# An antibody Fv against a UBC core domain

The target is a eukaryotic protein with a UBC core domain, the fold of ubiquitin-conjugating enzymes. The site spans two loop regions and the adjoining helices.

Target sequence: MLLYLGLMTLLGMVVSTFKLTLQFSEDYPNKPPTVRFVSRMFHPNIYADGSICLDILQNQWSPIYDVAAILTSIQSLLCDPNPNSPANSEAARMFSENKRDYNRRVREVVEQSWTAD

Starting Fv: VH: QVQLVQSGAEVKKPGSSVKVSCKASGGSFSRSPISWVRQAPGQGLEWMGWILPISGYTNYAQKFQGRVIITADESSNTAYMELNSLKSEDTAVYYCAKISYTVYKTSGGYDSEMEAIWGQGTMVTVSS VL: DIVLTQTPLSLPVSLGDQASISCRSSQSLLYSNGNSFLHWYLQKPGQSPKLLIYKVSNRASGVPDRFSGSGSGTDFTLKISRVEAEDLGVYFCSQENSKNGLTFGAGTKLELK

In silico complex, binder last:
């Protein structure tokens, strides 16, 4: 399942759209769907392979979550990183120590991904 | 371990509103869903809705749609349930509950372990 | 929507008896992988509900092995092999899914004869 997630607040006045996939296995809803970013990301809680370090997809799962609940939680994570669950140590350090450089780096990676491919 | 501590008992008049709080404490803060469930005296359990605090996303039971507002303040680890236009039949104990699953791999696939944590309950009495 | 029907509504027992409580769902709770999110709670007077059995047959942490759950699809059973005084109270079955949220049975009161 291919989805697009839009963010305004991550890049200030710039509207960003991120491509991600949701895959429901035979074990669903006993386990969450697999969620991966296809778009290039620079974020403290997103792994290089696009997988997401988010507790509702791991140890805080619930079968009552619909797709909207999952997507809104990811959108909130993009805007408000969790410093206690680093999946990208460089992004986590930059977010904590120099947020202006962090925001600039995020914008550059998104823009570079758009123009390079 | 996570504990859910609710605000104290309230006595309300018909037509008014009540706002019950539910604070999560102990261990690391969890962004798990918070459900609200009520129980009238001598009656069963009635689900009202749930909130996902990380996003503010809510889902309400149809019976309470339009009368209940569930909110959360992630910075204070507190969820709130507000019930408007109170009537005597809204007299009940109101519970918050955290119900979540830890998923783990087995040799044949995946399984999960449930955790269910309930607040102590908040008595709301609606009387003239 | 899903309705859970418990029987009996009242179950008088003597200490040491076996007890059996039924929960019937108006719709099948069976997923393609064979799981059902059907749970059992005990509520003692003046207390909040406590989880006993989750996903049909799994005992929650600290729950004695005299409690067992079984069933599939629409019909589920909680059994207590030897009732003790601490087991008295009201038993609820419950289900959860993304469409219906949480649903509870009306409860079964386990009480002394």
């Amino acid at each position: 399942m291919l989805l697009y997630l839009g963010l305004m607040t991550l890049l200030g006045m710039v509207v960003s759209t991120f491509k991600l996939t949701l895959q429901f296995s035979e074990d669903y809803p006993n386990k969450p769907p697999t969620v991966r970013f296809v778009s290039r990301m620079f974020h403290p809680n997103i792994y290089a392979d696009g997988s997401i370090c988010l507790d509702i997809l791991q140890n805080q799962w619930s079968p009552i979550y619909d797709v909207a609940a999952i997507l809104t939680s990811i959108q909130s994570l993009l805007c408000d990183p969790n410093p206690n669950s680093p999946a990208n140590s460089e992004a986590a350090r930059m977010f904590s120590e120099n947020k202006r450089d962090y925001n600039r780096r995020v914008r550059e990676v998104v823009e570079q991904s758009w123009t390079a491919d | 371990q996570v504990q859910l501590v609710q605000s104290g008992a309230e006595v309300k008049k018909p037509g008014s509103s009540v706002k019950v709080s539910c604070k999560a404490s102990g261990g690391s803060f969890s962004r798990s869903p918070i459900s609200w469930v009520r129980q009238a005296p001598g009656q069963g359990l009635e689900w009202m809705g749930w909130i996902l605090p990380i996003s503010g996303y809510t889902n309400y039971a149809q019976k309470f749609q339009g009368r209940v507002i569930i909110t959360a303040d992630e910075s204070s680890n507190t969820a709130y349930m507000e019930l408007n236009s109170l009537k005597s039949e809204d007299t009940a104990v109101y519970y918050c509950a955290k119900i979540s699953y830890t998923v783990y791999k087995t040799s044949g696939g995946y399984d999960s372990e449930m955790e269910a944590i309930w607040g102590q309950g908040t008595m709301v009495t609606v009387s003239s | 929507d899903i309705v859970l029907t418990q029987t009996p509504l009242s179950l008088p027992v003597s200490l040491g008896d076996q007890a059996s409580i039924s929960c019937r769902s108006s719709q099948s709770l069976l997923y393609s992988n064979g799981n059902s999110f059907l749970h059992w709670y005990l509520q003692k007077p003046g207390q909040s509900p406590k989880l006993l059995i989750y996903k049909v047959s799994n005992r929650a942490s600290g729950v004695p092995d005299r409690f067992s759950g079984s069933g599939s699809g629409t019909d589920f059973t909680l059994k207590i092999s030897r009732v003790e005084a601490e087991d008295l109270g009201v038993y609820f079955c419950s289900q959860e899914n993304s469409k219906n949220g949480l649903t509870f049975g009306a409860g079964t009161k386990l009480e002394l004869k």

Binder residues carry the prefix H: (heavy chain) or L: (light chain), target residues carry none, and numbering is sequential along each chain. All structures and effects come from comparing computed predictions, not from measurement. Each variant is built on the running best and judged against it.

## From Gln60 to Tyr65

The first variant has glycine in place of H:Ser30, which has no steady contact, and alanine in place of H:Pro33, which lies against Ser62 and Tyr65. Predicted binding is stronger, and this becomes the running best. H:Gly30 grazes Asp55, while H:Ala33 keeps the Tyr65 packing and adds a backbone hydrogen bond to it. Unlike proline, alanine has an amide hydrogen to donate, which may help, though neither mutation is tested alone.

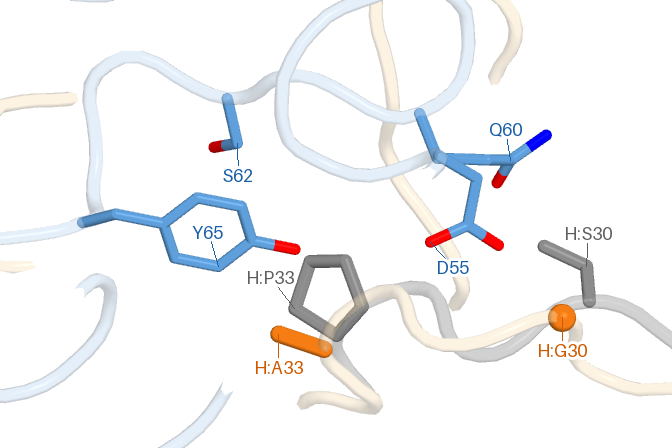
H:Ala33 and H:Gly30 near Asp55, Gln60, Ser62 and Tyr65, with old side chains gray, new ones orange and target residues blue. These views use one predicted model apiece and draw its polar contacts as dashes; the text follows the consensus of the predictions, so the two can differ.

Next comes valine in place of L:Leu102, which rests on Ile64. Predicted binding is essentially unchanged, and the leucine stays. Valine only brushes Ile64, but L:Glu96 now packs there, perhaps compensating.

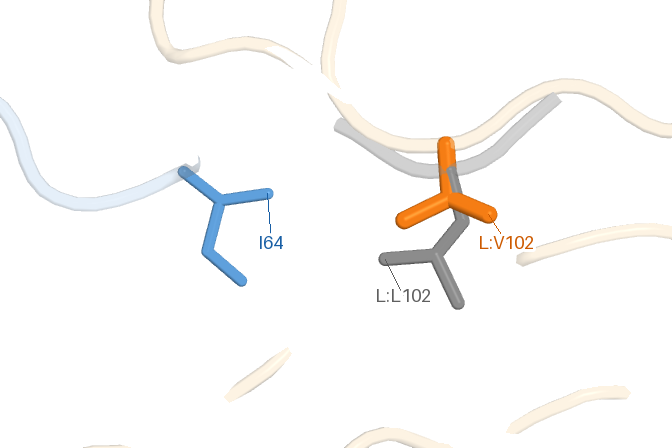
Valine in place of L:Leu102, beside Ile64.

Aspartate in place of H:Ser32 alters a residue that touches and hydrogen-bonds to Gln60. The variant is predicted to bind more weakly and is dropped. The pose shifts, the aspartate finds no steady partner, and the backbone bonds from H:Arg31 to Asp55 and H:Ala33 to Tyr65 disappear. This spot probably suits a small, neutral side chain.

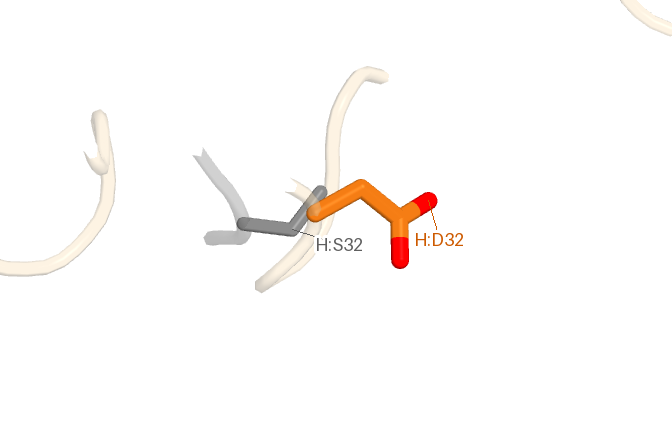
Aspartate in place of H:Ser32, with the old binder laid onto the new pose and no target residue close enough to draw.

L:Glu96 hydrogen-bonds to Ser62 and lies against Pro63. With arginine in its place, predicted binding is far weaker, and the glutamate is retained. No reliable pose emerges; a longer side chain of opposite charge may not fit this close to the loop.

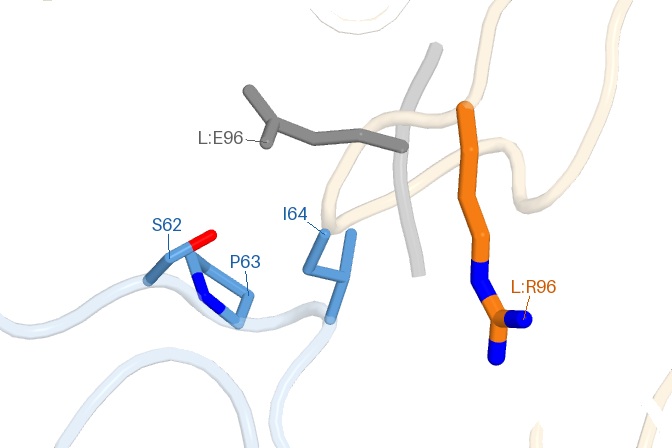
Arginine in place of L:Glu96, with Ser62, Pro63 and Ile64.

Another variant puts glutamate in place of H:Trp50, which covers Ile64, Tyr65 and Ala69, and tyrosine in place of H:Ser112, which hydrogen-bonds to Asn30. It is predicted to bind much more weakly and is discarded. The complex cannot be modelled with confidence. A charge on a hydrophobic patch and extra bulk beside Asn30 are both plausible causes.

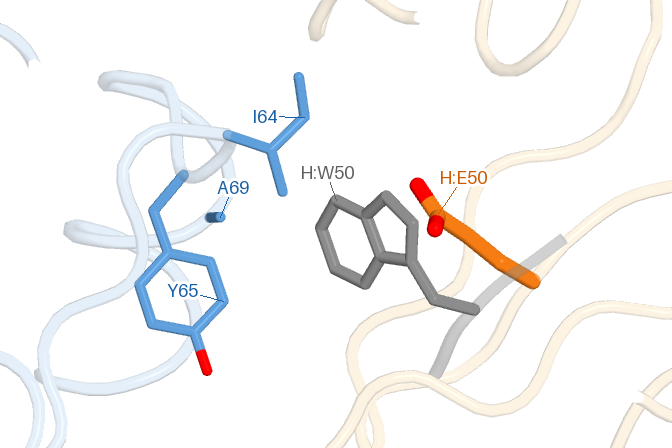
Glutamate in place of H:Trp50, with Ile64, Tyr65 and Ala69.

## Around Pro29, Lys31 and Asn59

Three CDR-H3 mutations come together: serine in place of H:Thr102, isoleucine in place of H:Val103 and tyrosine in place of H:Lys105. The threonine hydrogen-bonds to the Asn59 backbone, the valine touches Lys31 and Trp61 and pairs backbones with Gln58, and the lysine has no steady contact. Predicted binding is stronger, so all three are carried forward. Both hydrogen bonds persist, H:Ile103 packs against Lys31 and Pro32, and H:Tyr105 skims Lys31. Elsewhere, H:Tyr110 gains a bond to Asp27 and H:Arg31 one to Ser76. More nonpolar surface and less positive charge near Lys31 may help, but the credit cannot be divided.

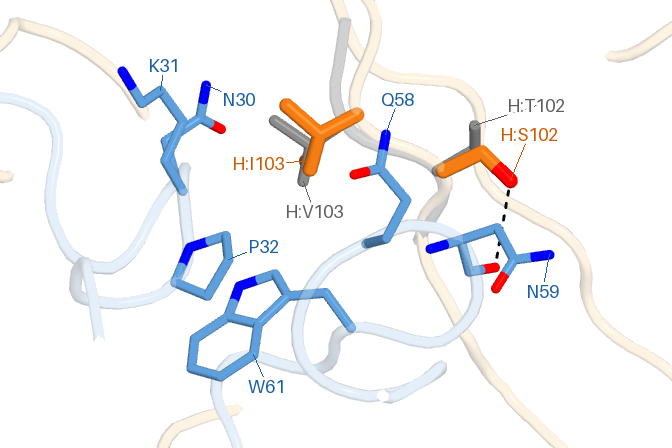
H:Ile103 and H:Ser102, with Lys31, Pro32, Gln58, Asn59 and Trp61.

Leucine in place of L:Tyr31 changes a residue that sits on Pro29. This variant is predicted to bind more tightly and becomes the running best. Leucine touches both Pro29 and Asn30, suggesting that a compact aliphatic group fits this turn better than an aromatic ring.

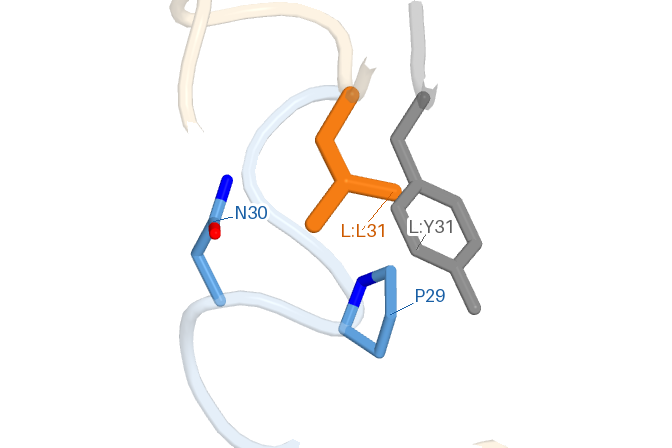
Leucine in place of L:Tyr31, against Pro29 and Asn30.

Threonine then returns in place of H:Ser102, which touches Asn59, along with lysine in place of H:Ile103, which contacts Lys31, Trp61 and the Gln58 backbone. Predicted binding is weaker, and neither is kept. Threonine bonds to the Asn59 backbone, but the lysine merely packs against Gln58, and H:Tyr110 loses Asp27. Repulsion from Lys31 is a likely contributor, although the lysine is not tested separately.

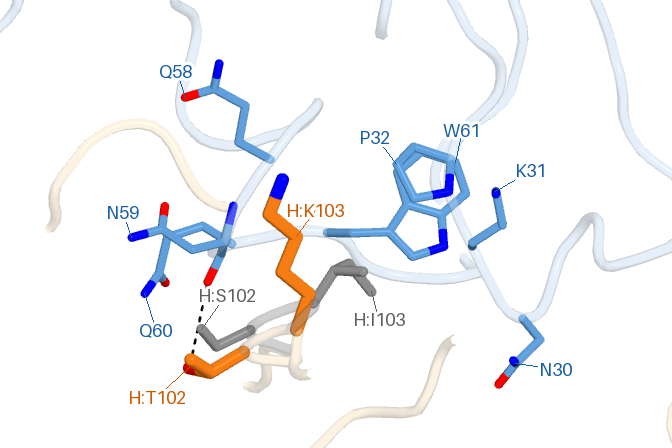
H:Lys103 and H:Thr102, with Lys31, Gln58, Asn59 and Trp61.

## The acidic residues Glu26, Asp66 and Asp80

One variant pairs tyrosine in place of H:Asn59, which grazes Asp66, with aspartate in place of L:Ser32, which hydrogen-bonds to the Glu26 backbone. It is predicted to bind more weakly and is set aside. The tyrosine gains nothing, and the aspartate loses the hydrogen bond. A carboxylate cannot donate as a hydroxyl does, and nearby Glu26 and Asp27 may repel it.

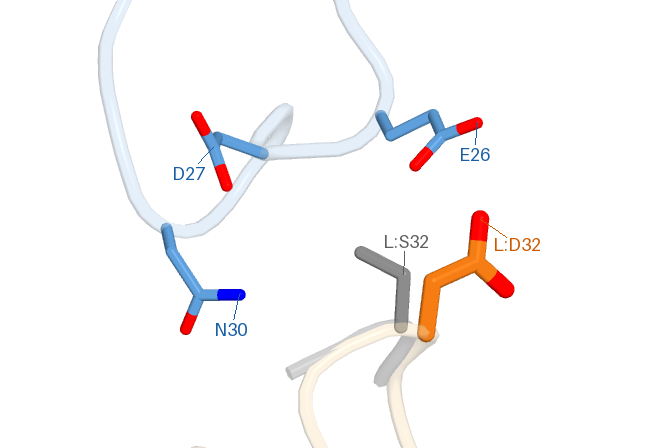
Aspartate in place of L:Ser32, near Glu26, Asp27 and Asn30.

Phenylalanine in place of H:Ile54, which lightly touches Ser76 and Asp80, is combined with lysine in place of L:Ser98, which pairs backbones with Pro63 and packs against Ile64 and Asp66. Predicted binding is stronger, and both join the running best. Each keeps its predecessor's contacts, while H:Arg31 loses its bond to Ser76, so the contacts do not explain the gain. A positive charge near Asp66 might help, but no salt bridge appears.

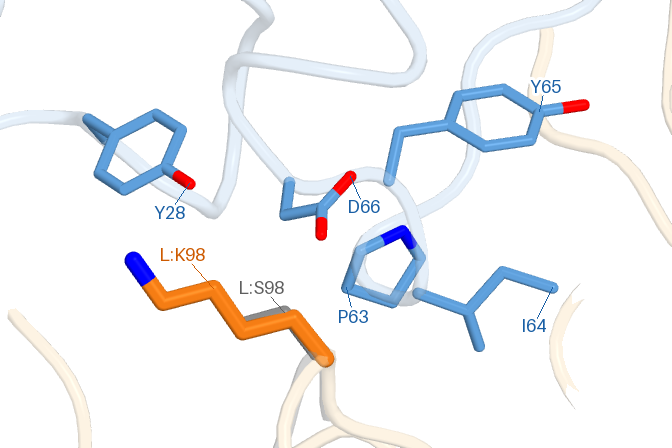
Lysine in place of L:Ser98, with Pro63, Ile64, Tyr65 and Asp66.

## The aromatic contacts and their neighbours

H:Tyr101 pairs backbones with Trp61 and packs against Trp61 and Pro63. With leucine in its place, the variant is predicted to bind more weakly, so the tyrosine remains. Leucine holds Trp61 but loses Pro63, and hydrogen bonds around Asp27 and Asn30 rearrange. The broad ring seems better able to span the loop.

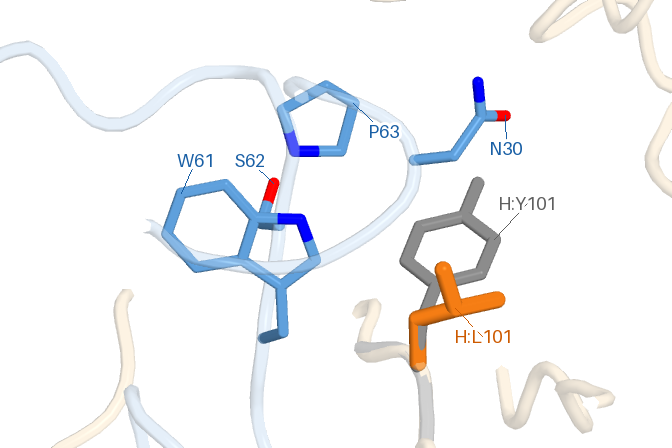
Leucine in place of H:Tyr101, with Trp61, Ser62 and Pro63.

Leucine in place of H:Phe54, which skims Ser76 and Asp80, accompanies glutamate in place of H:Tyr110, which hydrogen-bonds to Asp27 and covers Asp27, Asn30 and Lys31. Predicted binding is weaker, and the pair is dropped. The leucine brushes only Ser76. The glutamate forms a salt bridge with Lys31 but sits close to Asp27, so repulsion and lost packing may outweigh the new ion pair.

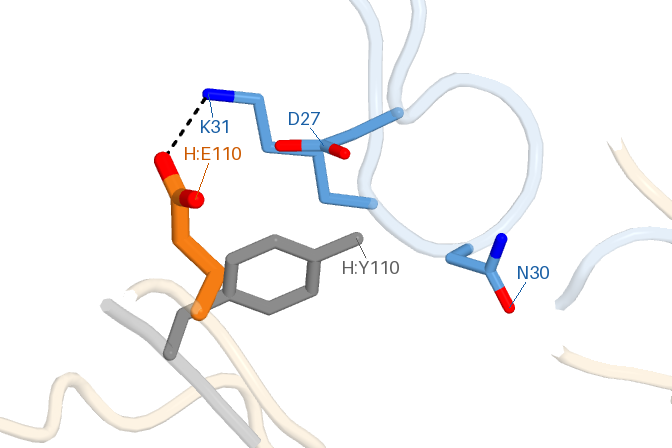
Glutamate in place of H:Tyr110, with Asp27, Asn30 and Lys31.

Another variant carries leucine in place of H:Ile99, proline in place of H:Tyr101 and threonine in place of L:Glu96. The original residues graze Ser62, hold Trp61 and Pro63, and touch Ile64, respectively. Predicted binding is far weaker, and none is adopted. There is no trustworthy pose to inspect. Proline removes both the aromatic ring and an amide hydrogen, which could disrupt the pairing with Trp61, but any of the three may contribute.

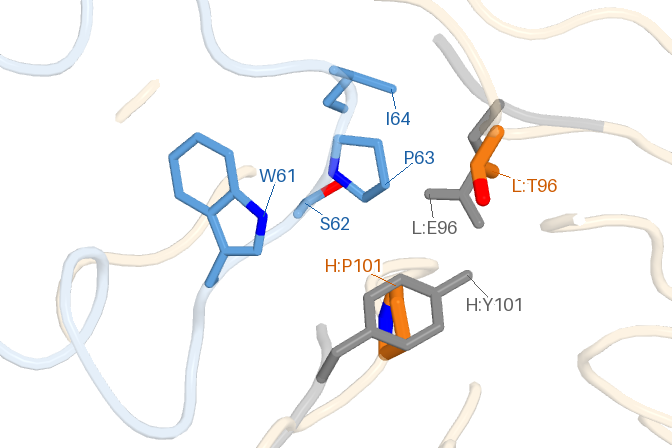
H:Pro101 and L:Thr96, with Trp61, Ser62, Pro63 and Ile64.

Valine in place of H:Tyr57, which hydrogen-bonds to Asp66 and lies along Ala68, Ala69 and Thr72, comes with leucine in place of L:Glu96, which touches Ile64. The variant is predicted to bind far more weakly, leaving the running best as it is. Its placement is uncertain. Valine lacks tyrosine's reach and hydroxyl, though losing the glutamate may matter as much.

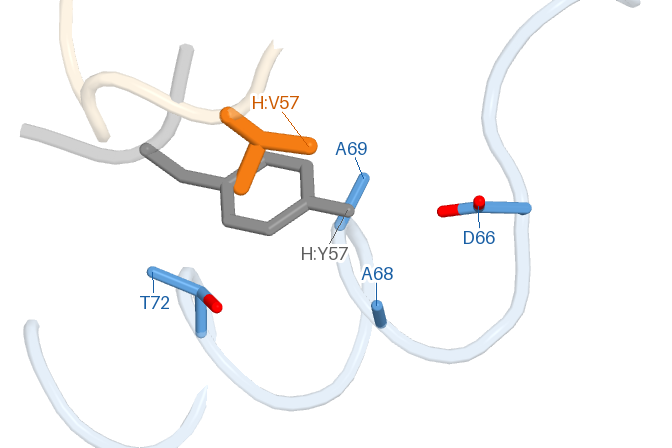
Valine in place of H:Tyr57, with Asp66, Ala68, Ala69 and Thr72.

Aspartate in place of both H:Ser32 and H:Ala33 is joined by glutamate in place of H:Ser102; the original residues contact Gln60, Tyr65 and Asn59, respectively. Predicted binding is much weaker, and the variant is discarded. No dependable pose is found. Three carboxylates facing neutral partners are probably costly to bury, consistent with the earlier result for H:Asp32 alone.

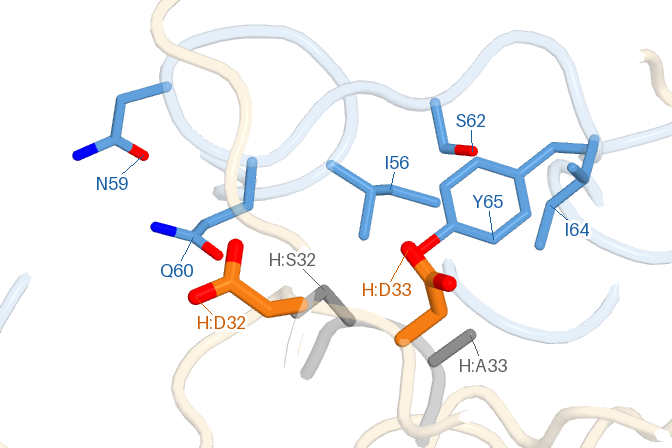
H:Asp32 and H:Asp33 near Asn59, Gln60, Ser62 and Tyr65, with the variant laid onto the earlier design's pose.

## What the site asks of a binder

The best design overall carries H:Gly30, H:Ala33, H:Phe54, H:Ser102, H:Ile103, H:Tyr105, L:Leu31 and L:Lys98. It is predicted to bind far more tightly than the starting Fv, through a confidently modelled interface.

Final Fv: VH: QVQLVQSGAEVKKPGSSVKVSCKASGGSFGRSAISWVRQAPGQGLEWMGWILPFSGYTNYAQKFQGRVIITADESSNTAYMELNSLKSEDTAVYYCAKISYSIYYTSGGYDSEMEAIWGQGTMVTVSS VL: DIVLTQTPLSLPVSLGDQASISCRSSQSLLLSNGNSFLHWYLQKPGQSPKLLIYKVSNRASGVPDRFSGSGSGTDFTLKISRVEAEDLGVYFCSQENKKNGLTFGAGTKLELK

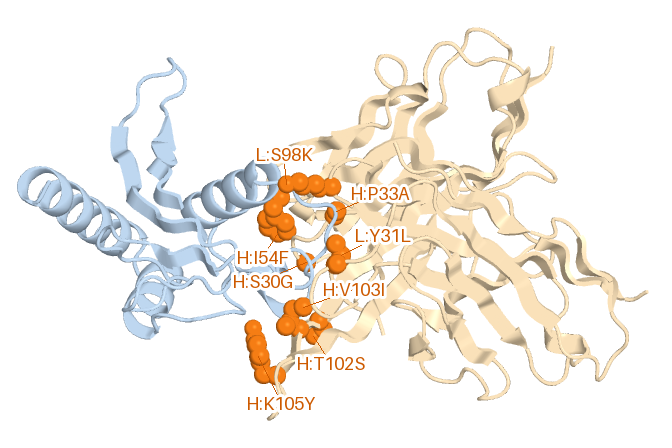
The final complex, with the target pale blue, the binder pale orange and side chains that differ from the start as orange spheres.

The predictions favor backbone hydrogen bonds along the central loop: H:Tyr101 to Trp61, L:Lys98 to Pro63 and H:Ala33 to Tyr65. Aromatic side chains cover the surrounding surface, with H:Trp50 on Ile64, Tyr65 and Ala69, H:Tyr57 along the helix beyond Asp66, H:Tyr101 over Pro63, and H:Tyr110 across Asp27, Asn30 and Lys31. Aliphatic groups suit L:31 beside Pro29 and H:103 beside Lys31, while serines suit H:32 at Gln60 and L:32 at Glu26. L:Glu96 is best kept, since every variant replacing it has far weaker predicted binding.

The predictions disfavor new acidic groups near Glu26, Asp27 or the stretch from Asn59 to Tyr65, lysine at H:103, and loss of the aromatic rings that cover the site. Several of these preferences rest on combined mutations and remain inferences.